Mutating a minibinder against a YCII-related domain-containing protein

The target is a YCII-related domain-containing protein from Rhodobacterales.

Target sequence: MTHWTVTFQDAPDMARVRADRARRDAHIAFVRAHPELQIGGALAMRPEQDFPGAIWNVEAASRDAVERLILRDPYYVASLRRYQITKWGRLPVTDAPVA

Starting binder sequence: SEANMSPEAREIYREWRAYLARQLRAFLRSIRRNLAKATDEEERADLRESIAQVERFLRELAAQ

This is the structural model for those sequences.
């Protein structure tokens, strides 16, 4: 099993996706169903603030497995959310924003 | 669109970019430590590629 980091950059209209109650509930359920996916961060100390991106730590056997998680996330919208997948060590999840 | 962001939204984007840059620099330190310890050539090649990728992304971020 290998450690991956995913970094996300969101276009401004992504704020509507993140604020949609149905999408948010589905996203939370998705994250809970995938223990290999760790979302969190230092900015979690400001839980009411909506940040235009996220950082994930992911344990997965391959880049394809990581990308499948990204694309199946209820928050993913191809025109609004860009991502980079990097193979390296874990970040402490307490330093990544929730989303 | 980006052109119609409020001042508050622009500030959040600046904060996010600064935070992301700090995290990417920490990633880079971690990858470099792993490379210094690695003896397997496939692992070393992967780590070098990751370093190059993160350095490229940091340059792109700085240009925004």
């Amino acid at each position: 099993m290998t450690h991956w980091t995913v970094t996300f950059q969101d276009a401004p209209d992504m704020a509507r996706v993140r604020a949609d109650r149905a999408r948010r509930d589905a996203h939370i359920a998705f994250v809970r169903a995938h223990p290999e996916l760790q979302i969190g961060g230092a900015l979690a100390m400001r839980p009411e603030q909506d940040f235009p991106g996220a950082i994930w730590n992911v344990e997965a056997a391959s880049r394809d497995a990581v990308e499948r998680l990204i694309l199946r996330d209820p928050y993913y919208v191809a025109s609004l959310r860009r991502y980079q997948i990097t193979k390296w060590g874990r970040l402490p999840v307490t330093d990544a924003p929730v989303a | 669109s980006e052109a119609n962001m409020s001042p508050e939204a622009r500030e959040i984007y600046r904060e996010w970019r600064a935070y992301l840059a700090r995290q990417l620099r920490a990633f880079l330190r971690s990858i470099r430590r792993n490379l210094a310890k690695a003896t397997d050539e496939e692992e070393r090649a992967d780590l070098r590629e990751s370093i190059a990728q993160v350095e490229r992304f940091l340059r792109e971020l700085a240009a925004q």

Every structure and binding outcome here is a computational prediction, not an assay measurement.

1. The first mutant changes the binder's glutamate 2 to aspartate, glutamine 23 to histidine, leucine 24 to methionine and serine 30 to threonine. Glu2, in a loop, touches target Pro12; on helix 1, Gln23 meets Ile55, Leu24 grazes Thr7 and Ser30 meets Trp88. Does it gain or lose affinity? Result: It gains predicted affinity and becomes the parent sequence. His23 adds target Pro97, Met24 also grazes Thr86, Thr30 keeps Trp88, and Asp2 loses contact. No mutation can be credited individually.

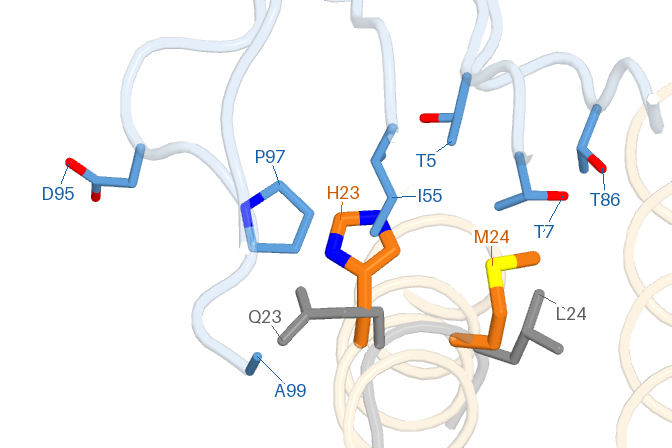
Glutamine 23 to histidine and leucine 24 to methionine near target Thr7, Ile55 and Pro97, with old side chains gray, new ones orange and target residues blue. Here and below, any dashes link polar atoms that lie close in one sampled model; the text follows the consensus of the predictions, so the two can differ.

2. Phenylalanine 27 to leucine alters a helix 1 residue lying against target Thr5, Thr86, Trp88 and Pro97. How does this mutant bind compared with the parent sequence? Result: It is predicted to bind more tightly and is carried forward. Leu27 keeps those partners, while binder Leu47 reaches Trp88 and Glu43 pairs with Lys87, though His23 loses Pro97. The smaller hydrophobic side chain may let helix 2 settle closer.

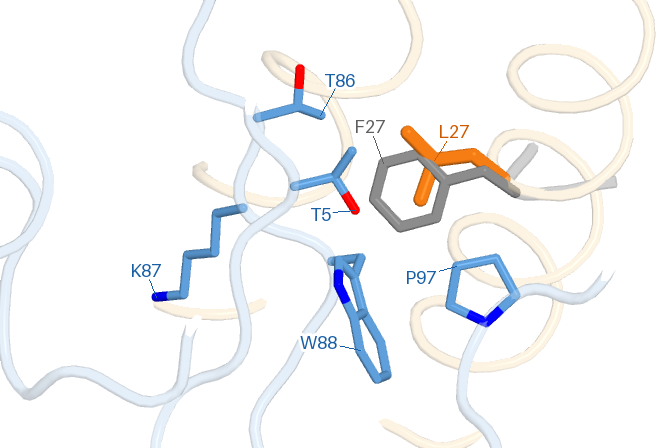
Phenylalanine 27 to leucine among target Thr5, Thr86, Trp88 and Pro97.

3. This mutant combines threonine 30 to asparagine, lysine 37 to tryptophan, glutamate 43 to aspartate and serine 50 to tyrosine. Thr30 touches target Trp88, Lys37 forms a salt bridge with Asp95, Glu43 pairs with Lys87 and Arg90, and Ser50 hydrogen-bonds to the Lys87 backbone. Which way does binding move? Result: Sharply downward in the prediction, with no reliable placement of the binder. Tyrosine may be too bulky so near the target backbone, but the other mutations could contribute.

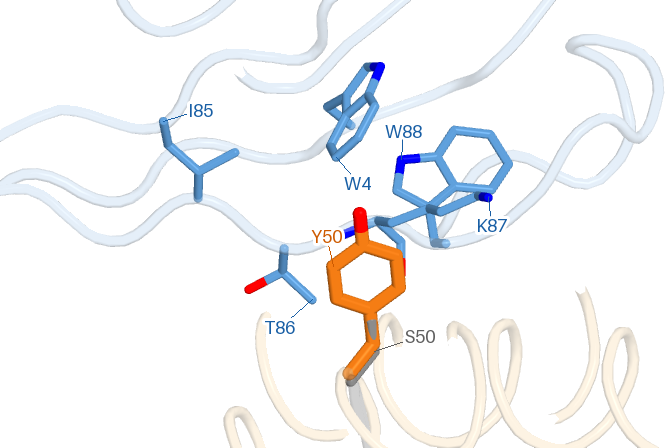
Serine 50 to tyrosine, overlaid on the parent's pose, beside target Thr86, Lys87 and Trp88.

4. Next come glutamate 15 to methionine, alanine 26 to methionine and leucine 61 to threonine. Glu15 forms a salt bridge with target Arg46, while Ala26 brushes Val98 and Leu61 brushes Gln9. Is affinity gained or lost? Result: Predicted affinity is lost. Met15 only skims Arg46, Gln49 and Phe51, and the other new residues make no lasting contact. Binder Tyr19 also loses Ala42 and Leu27 loses Thr86, so the cost may be spread along helix 1.

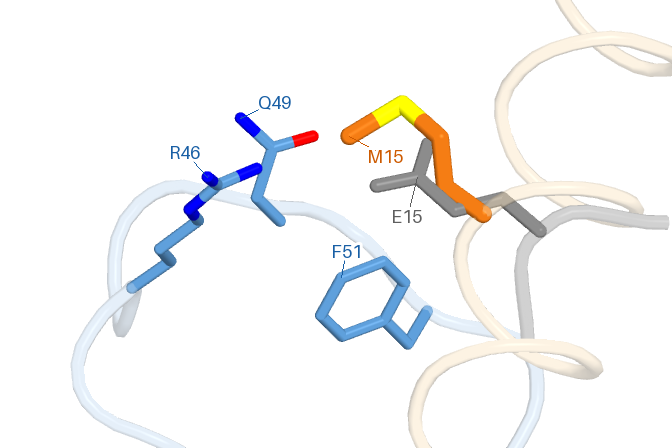
Glutamate 15 to methionine near target Arg46, Gln49 and Phe51.

5. Helix 2 receives glutamate 43 to aspartate, serine 50 to glutamate and phenylalanine 57 to serine. Glu43 pairs with target Lys87 and Arg90, Ser50 bonds to the Lys87 backbone, and Phe57 covers Gln9 and Gln84. How does the mutant compare with its parent? Result: It is predicted to bind far more weakly. Glu50 keeps the backbone bond and gains a salt bridge to target Arg63, but Asp43 and Ser57 hardly reach the target, and binder Leu47 leaves Trp88. The longer residue at 50 may push the helix away.

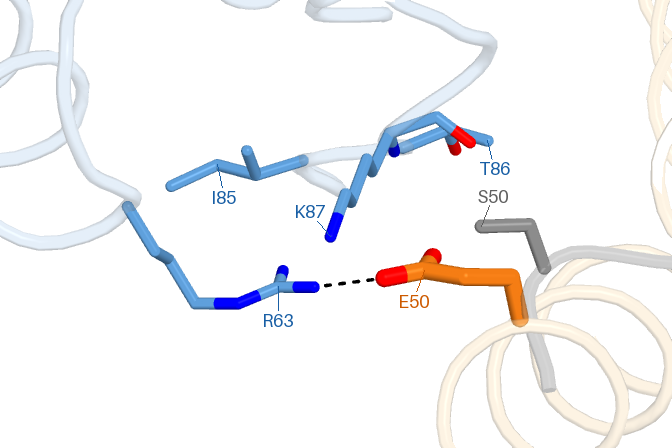
Serine 50 to glutamate near target Arg63, Thr86 and Lys87.

6. Histidine 23 to glutamine restores the starting residue where helix 1 meets target Ile55. In which direction does binding go? Result: Predicted binding stays about flat, so the parent keeps histidine. Gln23 also rests against Ile55, suggesting that either side chain can cover it.

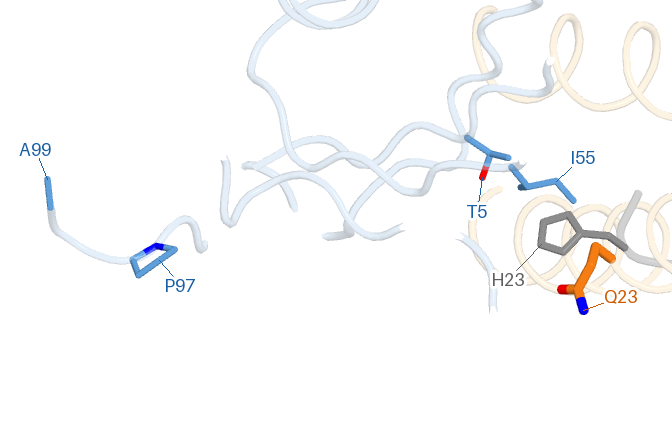
Histidine 23 to glutamine near target Ile55 and Pro97.

7. Arginine 33 to glutamate reverses a helix 1 charge that lightly touches target Asp95. Does the mutant gain or lose affinity? Result: Neither, by prediction, and the parent stays. Glu33 holds no target partner, and small contact gains and losses appear elsewhere. The arginine probably contributes little in this parent.

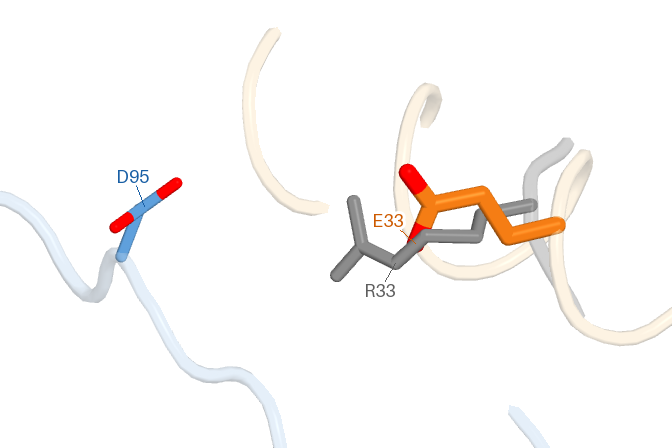
Arginine 33 to glutamate beside target Asp95.

8. This mutant carries arginine 29 to valine, serine 50 to arginine, glutamine 53 to valine and valine 54 to histidine. Arg29 has no regular partner. Ser50 bonds to the target's Lys87 backbone, Gln53 to Thr86 and the Ile85 backbone, and Val54 grazes Thr86. How does it bind relative to the parent? Result: Far more weakly, as modelled, with no trustworthy pose. Valine's side chain cannot make glutamine's hydrogen bonds, and larger residues at 50 and 54 may crowd the target strand.

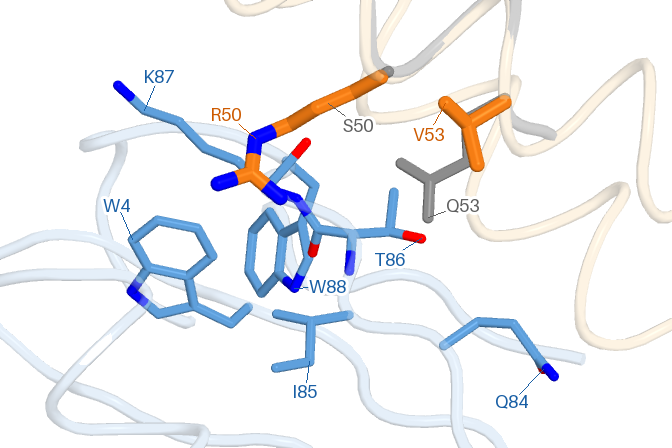
Glutamine 53 to valine and serine 50 to arginine, overlaid on the parent's pose, along target Ile85, Thr86 and Lys87.

9. Helix 1 takes glutamate 15 to lysine, methionine 24 to leucine and arginine 29 to tyrosine. Glu15 pairs with target Arg46, Met24 touches Thr7, and Arg29 lacks a partner. Where does binding move? Result: Essentially nowhere in the prediction, and the parent is kept. Lys15 lies against target Phe51, Leu24 skims Thr7 and Tyr29 stays unengaged. The Arg46 salt bridge seems dispensable, so its loss alone may not explain mutant 4.

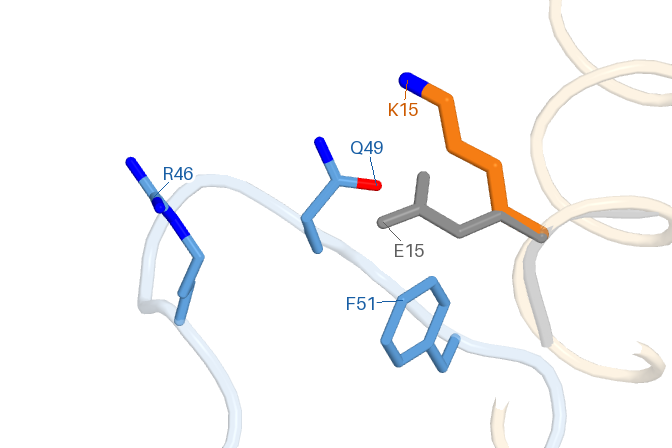
Glutamate 15 to lysine near target Arg46 and Phe51.

10. Alanine 26 to valine enlarges a helix 1 residue that just reaches target Val98. Is there a gain or a loss of affinity? Result: Neither is predicted, so alanine stays. Val26 nestles against Pro97 and Val98, but extra contact with the target's tail apparently adds little.

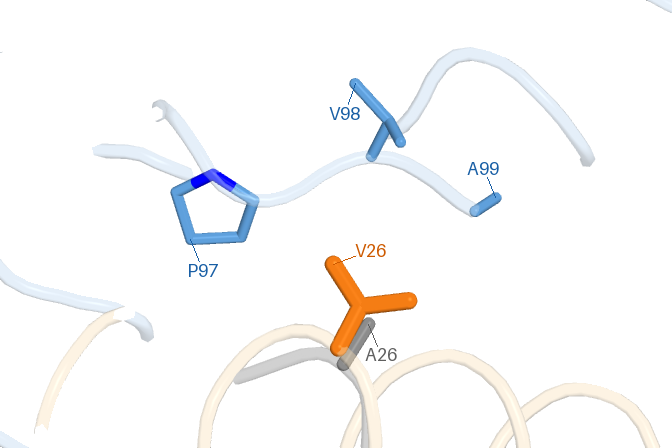
Alanine 26 to valine beside target Pro97 and Val98.

11. The mutations are arginine 29 to valine, arginine 33 to alanine, lysine 37 to arginine and glutamate 43 to lysine. Arg29 is unengaged, Arg33 brushes target Asp95, Lys37 pairs with Asp95, and Glu43 with Lys87 and Arg90. How does binding compare with the parent's? Result: It is predicted to be much weaker, and the pose changes. Lys43 now pairs with target Asp50, and the other mutated residues hold no contact. Repulsion from Lys87 and Arg90 is a plausible cause, though not an isolated one.

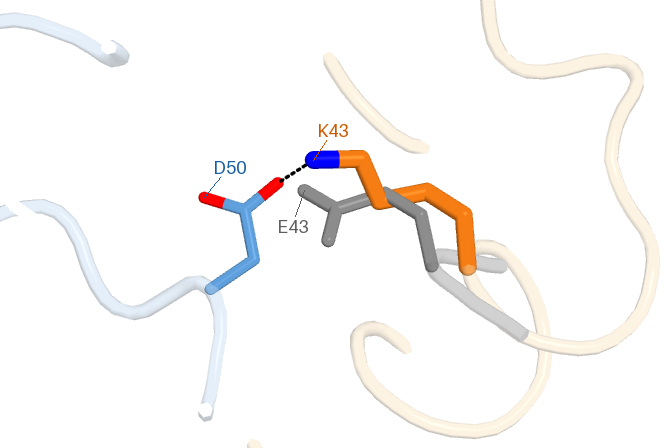
Glutamate 43 to lysine near target Asp50, with the old binder overlaid on the new pose.

12. Asparagine 34 to glutamate replaces a helix 1 residue that hydrogen-bonds to the backbone of target Trp88. Which direction does binding take? Result: Downward, in the prediction. Glu34 loses the bond and only grazes Trp88. Glutamate is longer and cannot donate a hydrogen bond as asparagine can, which likely explains the drop.

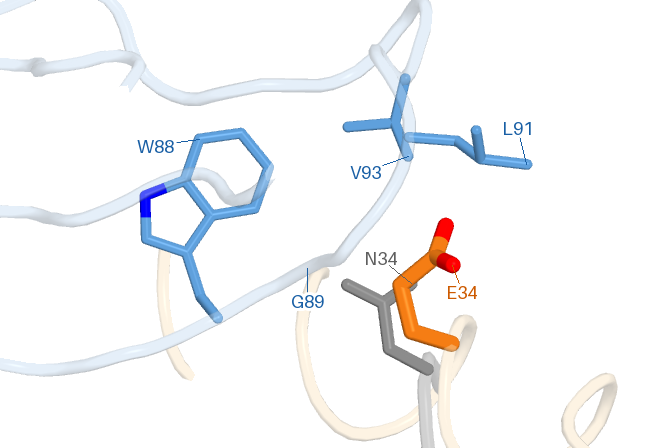
Asparagine 34 to glutamate near target Trp88 and Gly89.

13. This mutant joins methionine 24 to leucine, glutamate 43 to aspartate and phenylalanine 57 to glutamine. Met24 touches target Thr7, Glu43 pairs with Lys87 and Arg90, and Phe57 covers Gln9 and Gln84. Does it lose or gain affinity? Result: It gains predicted affinity and becomes the parent sequence. Gln57 hydrogen-bonds to Thr7 and still meets Gln84, Asp43 keeps both salt bridges, and Leu24 skims Thr7. Glutamine may suit this polar patch better, although no mutant tests it alone.

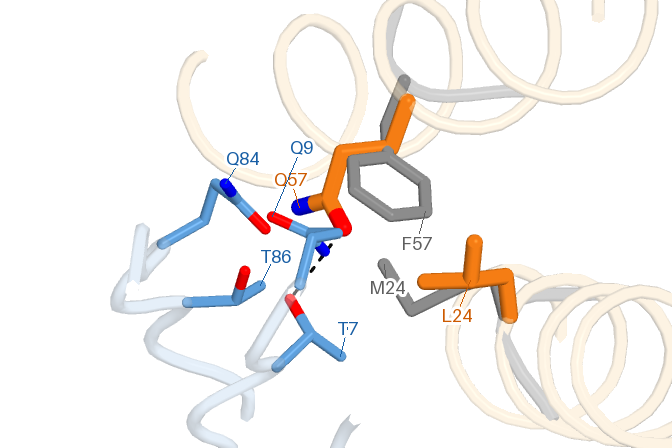
Phenylalanine 57 to glutamine and methionine 24 to leucine near target Thr7, Gln9 and Gln84.

14. Serine 50 to leucine swaps the helix 2 residue bonded to the target's Lys87 backbone. How does this mutant bind beside its parent? Result: Far more weakly, by prediction, with no dependable pose. This mutation suffices alone. Tyrosine, glutamate and arginine here also accompanied large losses, even when glutamate kept the bond, so limited space is the likely common cause.

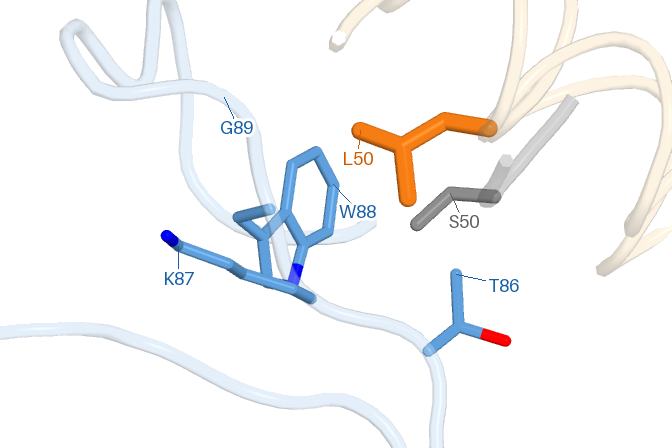
Serine 50 to leucine beside target Thr86, Lys87 and Trp88.

15. Tyrosine 13 to phenylalanine removes the hydroxyl from a helix 1 ring resting against target Pro52. Which way does binding shift? Result: It stays about level in the prediction, and tyrosine is retained. Phe13 keeps Pro52, suggesting that the ring makes the contact without needing the hydroxyl.

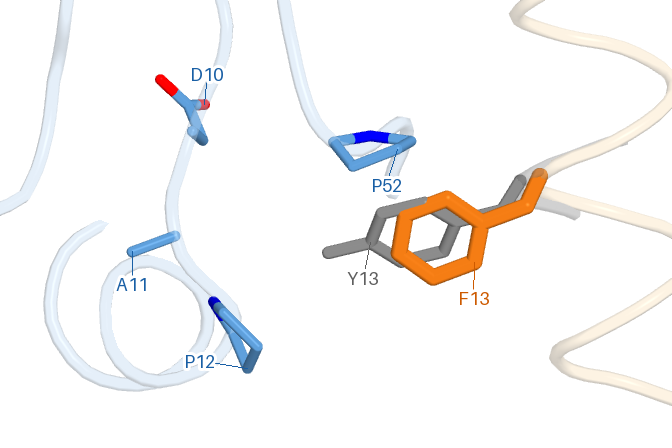
Tyrosine 13 to phenylalanine near target Pro12 and Pro52.

16. This mutant has arginine 22 to lysine, leucine 27 to glutamine and leucine 47 to methionine. Arg22 brushes target Ala99, Leu27 sits among Thr5, Thr86, Trp88 and Pro97, and Leu47 touches Trp88. Is affinity lost or gained? Result: Predicted affinity is lost. Gln27 keeps only Trp88 and Pro97, Met47 trades Trp88 for Leu91, and Lys22 disengages. Binder Asn34 also loses its Trp88 bond. Disturbed hydrophobic packing around Trp88 is a likely reason.

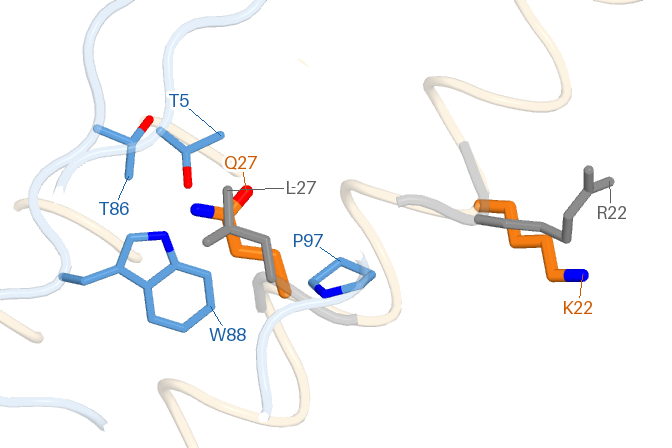
Leucine 27 to glutamine and arginine 22 to lysine, with target Thr5, Thr86, Trp88 and Pro97.

The best design is mutant 13, which builds on mutants 1 and 2 and is predicted to bind far better than the start.

Final binder sequence: SDANMSPEAREIYREWRAYLARHLRALLRTIRRNLAKATDEEDRADLRESIAQVERQLRELAAQ

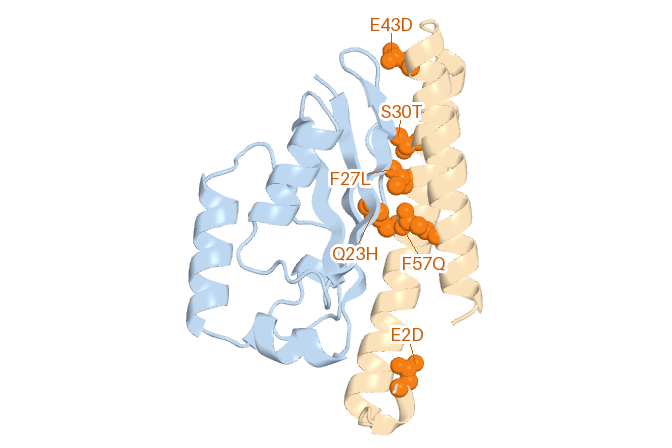
The final complex, with the target pale blue, the binder pale orange and side chains that differ from the start as orange spheres.

The predictions favor nonpolar packing around target Trp88, supplied by binder Leu27, Thr30, Ile31 and Leu47, with leucine preferred over phenylalanine at 27. Binder Trp16, Tyr19 and Leu20 cover the region around target Ile55, though they were never mutated.

The target stretch from Ile85 to Trp88 appears to want closely fitted hydrogen-bonding partners: a small serine at binder position 50, asparagine at 34 and probably glutamine at 53. The favored design also sets Gln57 against target Thr7, an acidic residue at 43 against Lys87 and Arg90, and Lys37 against Asp95. Binder positions 13, 23, 26 and 33 tolerate the swaps tried.

The predictions argue most clearly against a larger side chain at 50 and glutamate at 34. Less certainly, since these came with other mutations, they disfavor a positive charge at 43 and a polar residue at 27.